# Mutating a minibinder against a Sel1 repeat protein

The starting design was an 80-residue helical minibinder lying across a Sel1 domain repeat-containing protein from Sediminispirochaeta.

Target sequence: MLPREGFLKIGKTGNRPLSSSDRAALIRKGNEQYNSGNVELAKRIFITTGYSDGLIRVGDRCIENGDPLEALRLYWLASAPGKVDALLEQTASVIRRWLSEGE

Starting binder: SEEAKEKRKEKARKFYLKQGLSEEEAEEAVEANEEANEAFVKELIEKLEEKVGVSEEEIKKLLKRQGKLYNEDMEDLLDQ

Backbone model:
């Protein structure tokens, strides 16, 4: 039930919303923004373009920053089921541990 | 809340307009993004319920209590 294409229907009708060359240019901008430290803008660009490598890269950074739910969302958007499942299992293990400790 | 949801949507809309989308295209992208977020949250809760063996409501409470694990968008969707 995951929207594997993401929310972008790129190339919707003849008003030229996002050609493949426009997508490539935006991805380049996203990479430039990421490398310059503007991670939030890079994330938005990668979500907009569906650029899986970029989404995974920002997701990995979210893990490092202690934000695993955002990482999970980004991996899900990237259509990276191995990373999604691994992180889901880690999250489940943490929850099981909390419950077994009686909170 | 509806206020946080509208704030999130307006932020995304401004981003899409800045990227050159028309007002109609930006609105479609905003709604598609909201639908994808809702689908993600639903699948997340279902998978965690399956893996942990507790109710959907307990999963929601645990995710909300760990606020540093949430972003603002996820918290709003869990309030449904």
């Amino acid at each position: 039930m995951l929207p594997r294409e993401g929310f972008l229907k790129i190339g919707k009708t003849g008003n030229r919303p996002l050609s493949s060359s426009d997508r490539a240019a935006l991805i380049r901008k996203g990479n430039e923004q990421y490398n310059s430290g503007n991670v939030e803008l890079a994330k938005r660009i990668f979500i907009t373009t569906g650029y899986s490598d970029g989404l995974i890269r920002v997701g990995d950074r979210c893990i490092e920053n202690g934000d695993p739910l955002e990482a999970l969302r980004l991996y899900w958007l990237a259509s990276a089921p191995g990373k999604v499942d691994a992180l889901l299992e880690q999250t489940a293990s943490v929850i099981r541990r909390w419950l077994s400790e009686g909170e | 809340s509806e206020e946080a949801k509208e704030k999130r949507k307006e932020k995304a809309r401004k981003f899409y307009l800045k990227q050159g989308l028309s007002e109609e295209e930006a609105e479609e992208a905003v709604e598609a993004n909201e639908e994808a977020n809702e689908a993600f949250v639903k699948e997340l809760i279902e998978k965690l319920e399956e893996k942990v063996g507790v109710s959907e409501e307990e999963i929601k409470k645990l995710l909300k209590r760990q606020g540093k694990l949430y972003n603002e968008d996820m918290e709003d969707l869990l309030d449904q």

The binder's first helix rested near target Leu41, Arg44 and Thr48. Its second ran past target Arg73 and Trp76 to the stretch from Leu88 to Arg96, and its third met target Leu69, Trp98 and Leu99.

All structures and binding outcomes here were computed, not measured. Each trial made one binder mutation in the baseline, meaning the best design so far.

## Trial 1: Ile59 to Gln

Ile59, in the third helix, only grazed target Ile95. The Gln variant was one to drop, predicted to bind far worse. It had no reliable pose. So light a contact hardly explains that, though isoleucine may have supported the binder's own core.

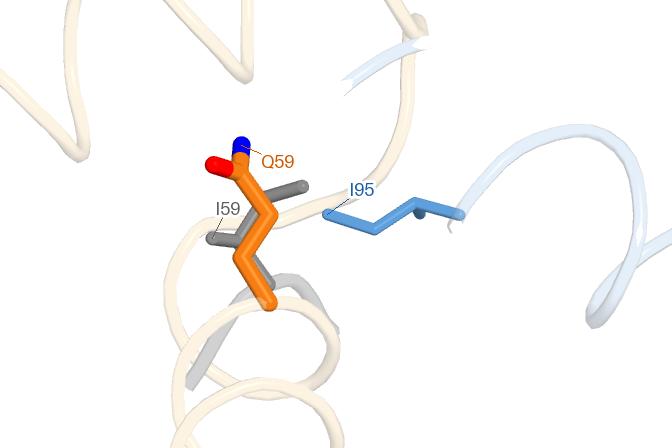
Ile59 to Gln beside target Ile95, with the old side chain gray, the new one orange and target residues blue. Only one of the repeated predictions is pictured each time, with dashes for its possible hydrogen bonds; the description keeps to bonds found in a majority of the models.

## Trial 2: Glu43 to Thr

Glu43, in the second helix, lay against target Leu2. With Thr, the binder's predicted hold was about unchanged. The pose shifted, Thr43 just brushed target Trp76, and a few contacts elsewhere lapsed. The glutamate's charge seemed dispensable.

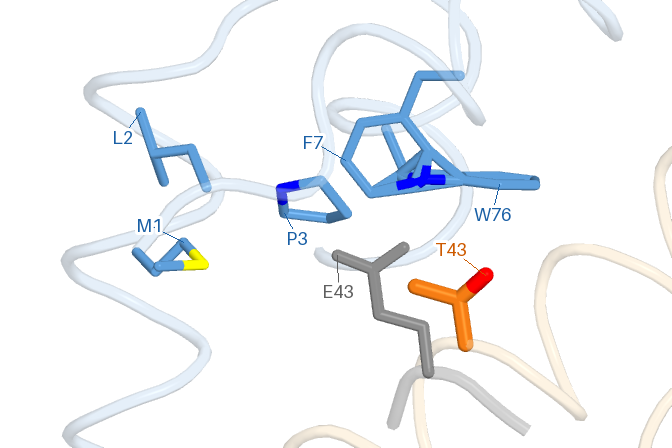
Glu43 to Thr, with target Leu2, Phe7 and Trp76.

## Trial 3: Lys51 to Val

Lys51, in the second helix, touched target Leu88 and Ala92, formed a salt bridge with Glu89 and shared a backbone hydrogen bond with Arg96. Once it became Val, the modelled interaction was severely undermined. No dependable pose emerged, plausibly because valine has neither lysine's reach nor its charge.

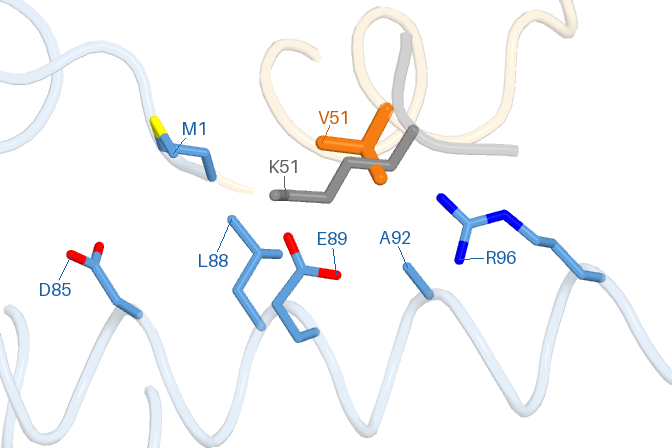
Lys51 to Val, with target Leu88, Glu89, Ala92 and Arg96.

## Trial 4: Val54 to Phe

Val54, in the loop after the second helix, leaned on target Leu99. Predicted affinity for the Phe variant went down sharply. Its placement was uncertain, but the ring may have been too large for this corner.

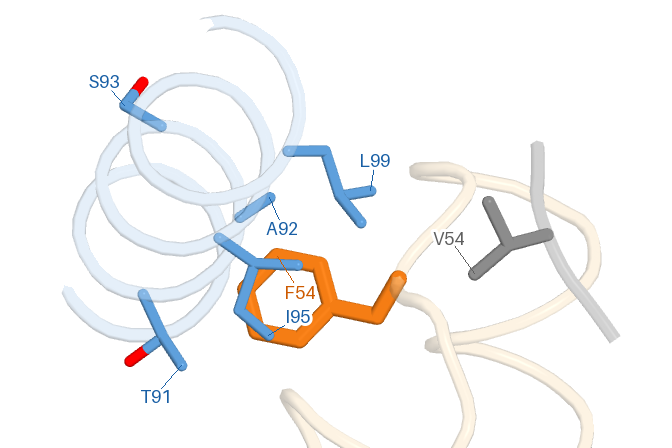
Val54 to Phe near target Ile95 and Leu99, with the variant laid onto the earlier pose.

## Trial 5: Leu63 to Tyr

Leu63, in the third helix, made a nonpolar contact with target Leu69. Swapping in Tyr left a weaker predicted binder. It lacked a convincing pose; perhaps a rigid ring with a polar tip fitted poorly where leucine had sat.

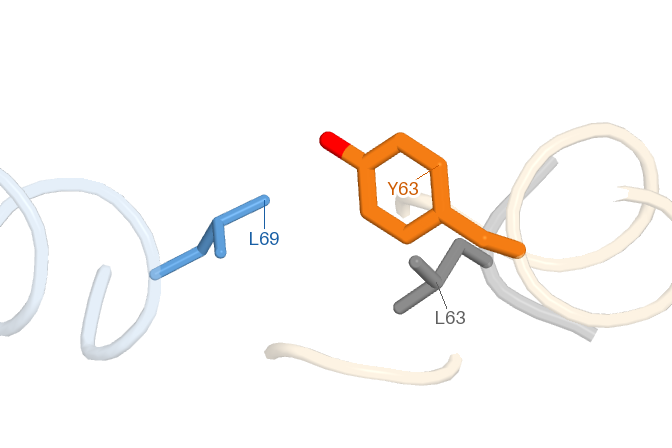
Leu63 to Tyr beside target Leu69.

## Trial 6: Ala36 to Gly

Ala36, in the second helix, skimmed target Trp76. Here Gly lowered predicted binding. The faint contact survived, but others went, including the hydrogen bond from binder Asn71 to target Glu70. Glycine's flexibility may have unsettled the helix.

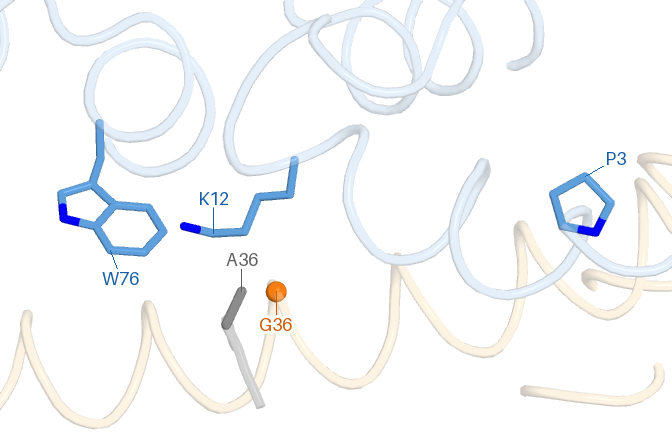
Ala36 to Gly, with target Pro3, Lys12 and Trp76.

## Trial 7: Tyr16 to His

Tyr16, in the first helix, only just reached target Thr48. The His variant brought no real gain or loss in predicted binding. His16 sat more fully against Thr48, but the pose moved and contacts with target Phe7 and Pro68 slipped, possibly cancelling any benefit.

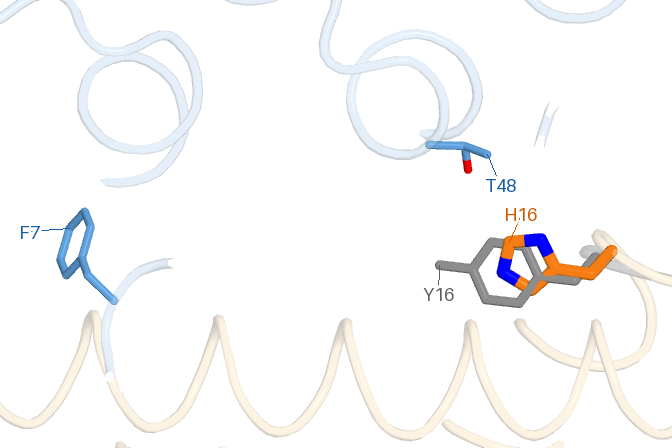
Tyr16 to His, with target Phe7 and Thr48.

## Trial 8: Lys11 to Arg

Lys11, in the first helix, put a positive charge near target Arg44. With Arg, the computed hold on the target hardly changed. The pose shifted and traded some contacts, but the like charges remained neighbours, so any repulsion presumably persisted.

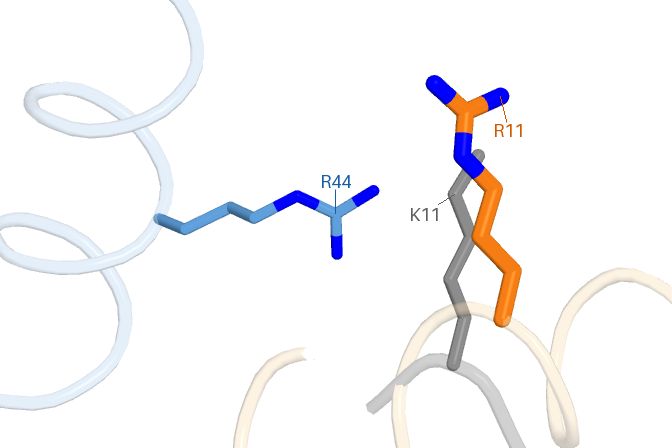
Lys11 to Arg beside target Arg44.

## Trial 9: Leu48 to Phe

Leu48, in the second helix, nestled among target Leu88, Thr91, Ala92 and Ile95. Once Phe replaced it, the predicted interaction was badly weakened. No trustworthy pose was found, suggesting that this patch suited leucine's shape and could not take a broad ring.

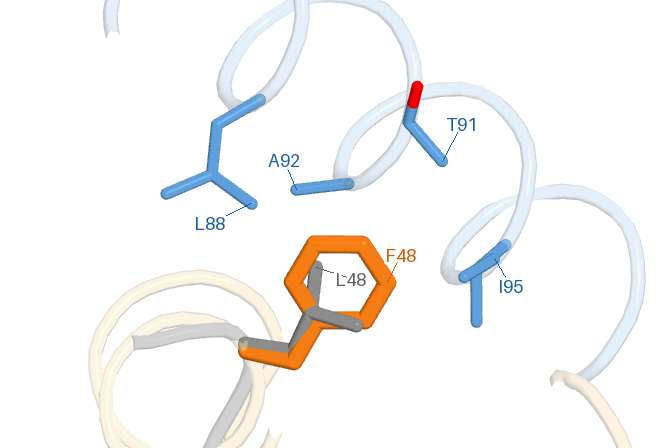
Leu48 to Phe among target Leu88, Thr91, Ala92 and Ile95.

## Trial 10: Asn37 to Trp

Asn37, in the second helix, hydrogen-bonded to target Arg73. Predicted affinity for the Trp variant went down, and its pose was doubtful. Tryptophan adds bulk and lacks the amide oxygen that can accept a hydrogen bond from arginine; either could have mattered.

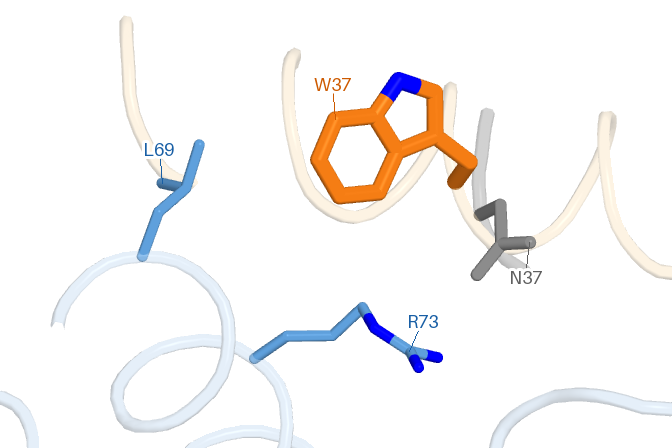
Asn37 to Trp, with target Leu69 and Arg73.

## Trial 11: Lys68 to His

Lys68, in the third helix, lightly touched the target loop at Gly66 and Asp67. Swapping in His left about as good a binder by prediction. His68 grazed target Gly66 and Pro68, and some distant contacts lapsed. This peripheral position appeared to contribute little.

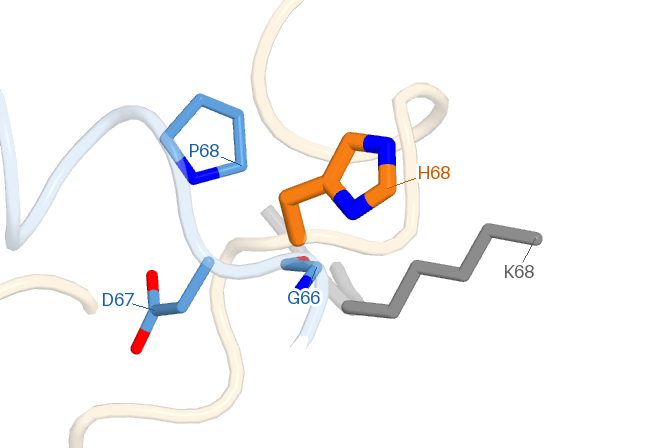
Lys68 to His, with target Gly66, Asp67 and Pro68.

## Trial 12: Gln66 to Met

Gln66, in the third helix, rested on target Trp98. Here Met raised predicted binding, and the variant became the baseline.

Met66 kept Trp98 and also reached target Leu69, Thr91 and Val94. Binder Leu62 gained target Ile95 and binder Arg65 gained Trp98, while binder Leu69 and Tyr70 lost contacts around target Pro68 and Leu69. A flexible, nonpolar chain probably suited this greasy patch better than a polar amide.

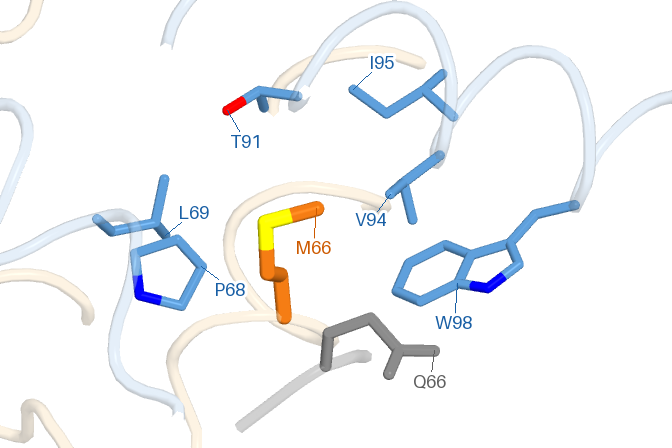
Gln66 to Met among target Leu69, Thr91, Val94 and Trp98.

## Trial 13: Glu43 to Lys

In the new baseline, Glu43 lay on target Trp76 and hydrogen-bonded to it. The Lys variant was a discard, with far worse predicted binding. Lys43 found no stable partner, the pose shifted, and binder Phe15 and Ala39 lost contacts. Since threonine had been tolerated earlier, the added positive charge was a likelier culprit than the missing acid.

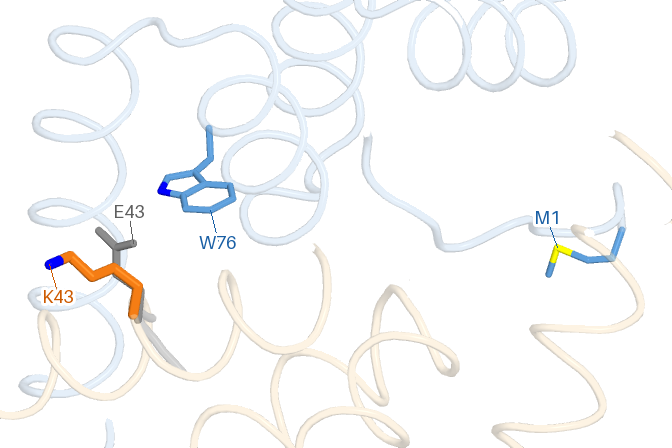
Glu43 to Lys, with target Met1 and Trp76.

## Trial 14: Phe15 to Tyr

Phe15, in the first helix, covered target Arg44, Ile45 and Thr48. With Tyr, the predicted hold tightened, and this mutation joined Met66 in the baseline.

Tyr15 hydrogen-bonded to the backbone of target Leu41. In the shifted pose, binder Tyr16 settled against Leu41 and Arg44 and hydrogen-bonded to the latter. The added hydroxyl may have reseated the helix, outweighing losses that included the hydrogen bond from binder Glu43 to target Trp76.

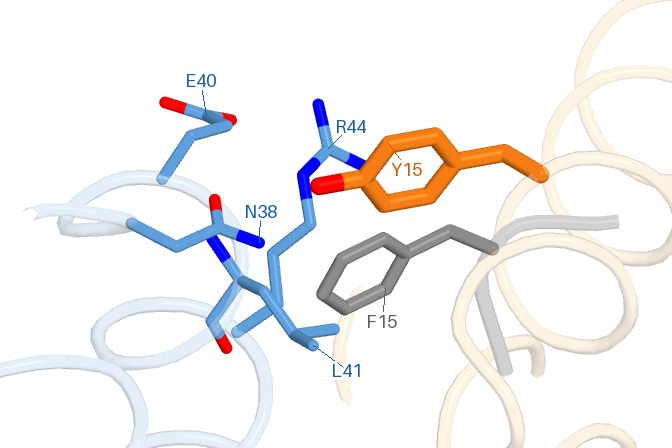
Phe15 to Tyr near target Asn38, Glu40, Leu41 and Arg44, with the old binder laid onto the new pose.

## Trial 15: Glu43 to Trp

Glu43 still lay against target Trp76. Once it became Trp, the modelled interaction was strengthened, and the mutation was carried forward with Met66 and Tyr15.

Trp43 spanned target Leu72, Trp76, Val84 and Leu88, and binder Glu24 picked up target Leu18. The large ring likely covered hydrophobic surface that threonine was too short to reach and that charged glutamate or lysine matched poorly.

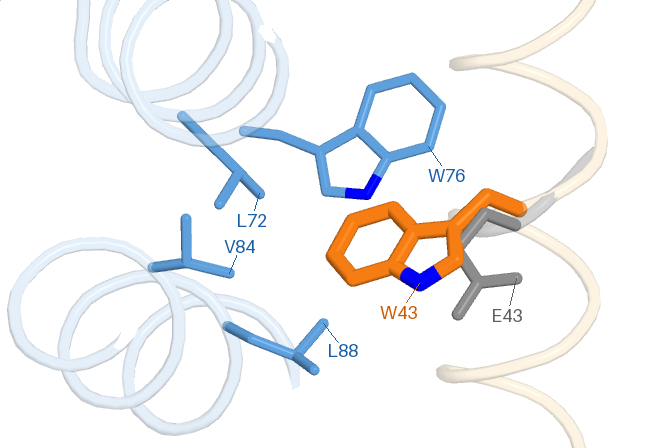
Glu43 to Trp among target Leu72, Trp76, Val84 and Leu88.

## Trial 16: Ala29 to Leu

Ala29, in the second helix, sat against target Thr48. Predicted affinity for the Leu variant stayed about the same, so it was not adopted. Leu29 also reached target Arg44, but binder Glu24 and Met74 lost their contacts with target Leu18 and Leu69, respectively. The extra bulk seemed merely tolerated.

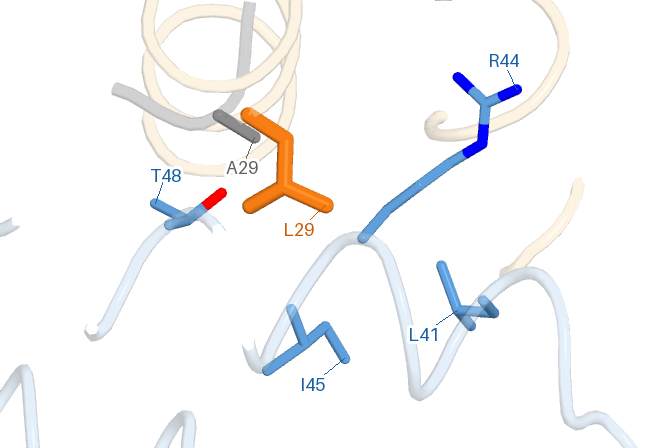
Ala29 to Leu, with target Leu41, Arg44, Ile45 and Thr48.

## Trial 17: Glu28 to Gln

Glu28, in the second helix, touched target Leu18. Swapping in Gln left a roughly equal predicted binder, and the baseline stood. Gln28 kept that contact and hydrogen-bonded to the backbone of target Arg16, while binder Glu24 lost Leu18. A hydrogen bond at this edge may have been worth little more than one to water.

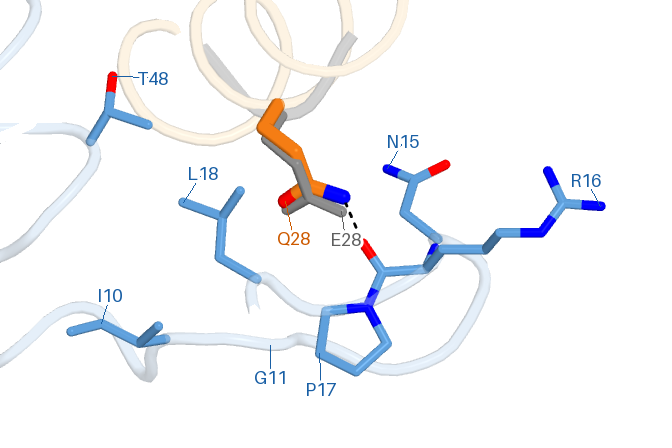
Glu28 to Gln, with target Arg16, Pro17 and Leu18.

## Trial 18: Phe40 to Met

Phe40, in the second helix, pressed against target Leu72, Arg73 and Trp76. Here Met lowered predicted binding. Met40 kept Arg73 and Trp76 but missed Leu72, and binder Glu24 and Met74 lost contacts too. The flat aromatic ring probably filled this site better than a slender chain.

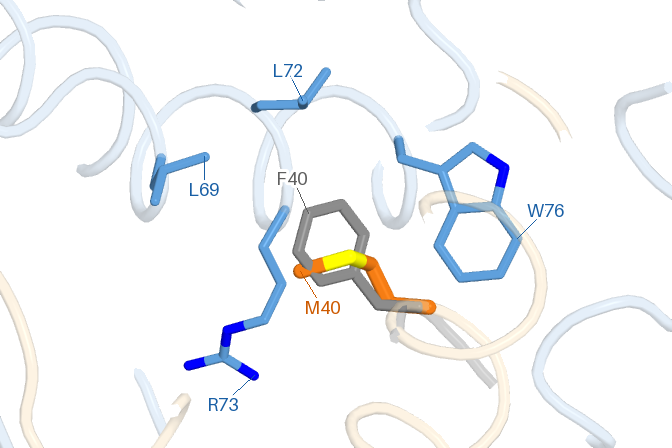
Phe40 to Met, with target Leu69, Leu72, Arg73 and Trp76.

## The final design

The best design came from trial 15 and combined Gln66 to Met, Phe15 to Tyr and Glu43 to Trp. It was predicted to bind far better than the start, with a confidently modelled interface.

Final binder: SEEAKEKRKEKARKYYLKQGLSEEEAEEAVEANEEANEAFVKWLIEKLEEKVGVSEEEIKKLLKRMGKLYNEDMEDLLDQ

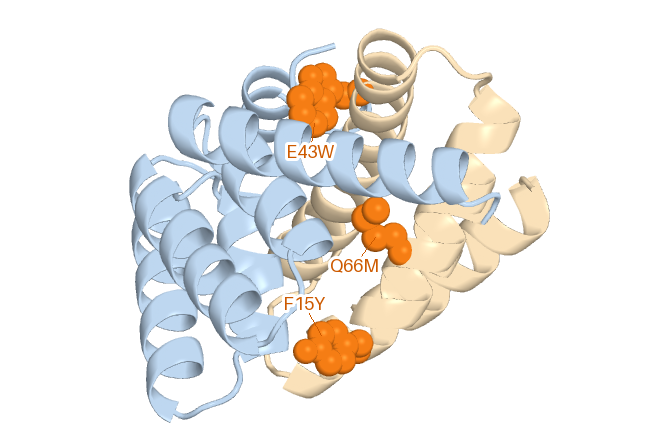
The final complex, with the target pale blue, the binder pale orange and the side chains that differ from the start as orange spheres.

## What this target wants

The predictions favored well-fitted hydrophobic side chains along the binder's second and third helices. Aromatic Phe40 and Trp43 suited the surface around target Leu72 and Trp76. Aliphatic Leu48 suited the patch from target Leu88 to Ile95, compact Val54 met Leu99, and flexible Met66 reached between target Leu69 and Trp98. Binder Ile59 and Leu63 were also worth keeping.

They also favored particular polar partners: binder Tyr15 for the backbone of target Leu41, Asn37 for target Arg73, and Lys51 for target Glu89. The substitutions tried at binder positions 11, 16, 28, 29 and 68 made little difference.

The predictions argued against aromatic rings at binder positions 37, 48, 54 and 63, glycine at 36, methionine at 40, lysine at 43, valine at 51 and glutamine at 59. Added bulk paid off where it appeared to find uncovered hydrophobic surface, as at position 43.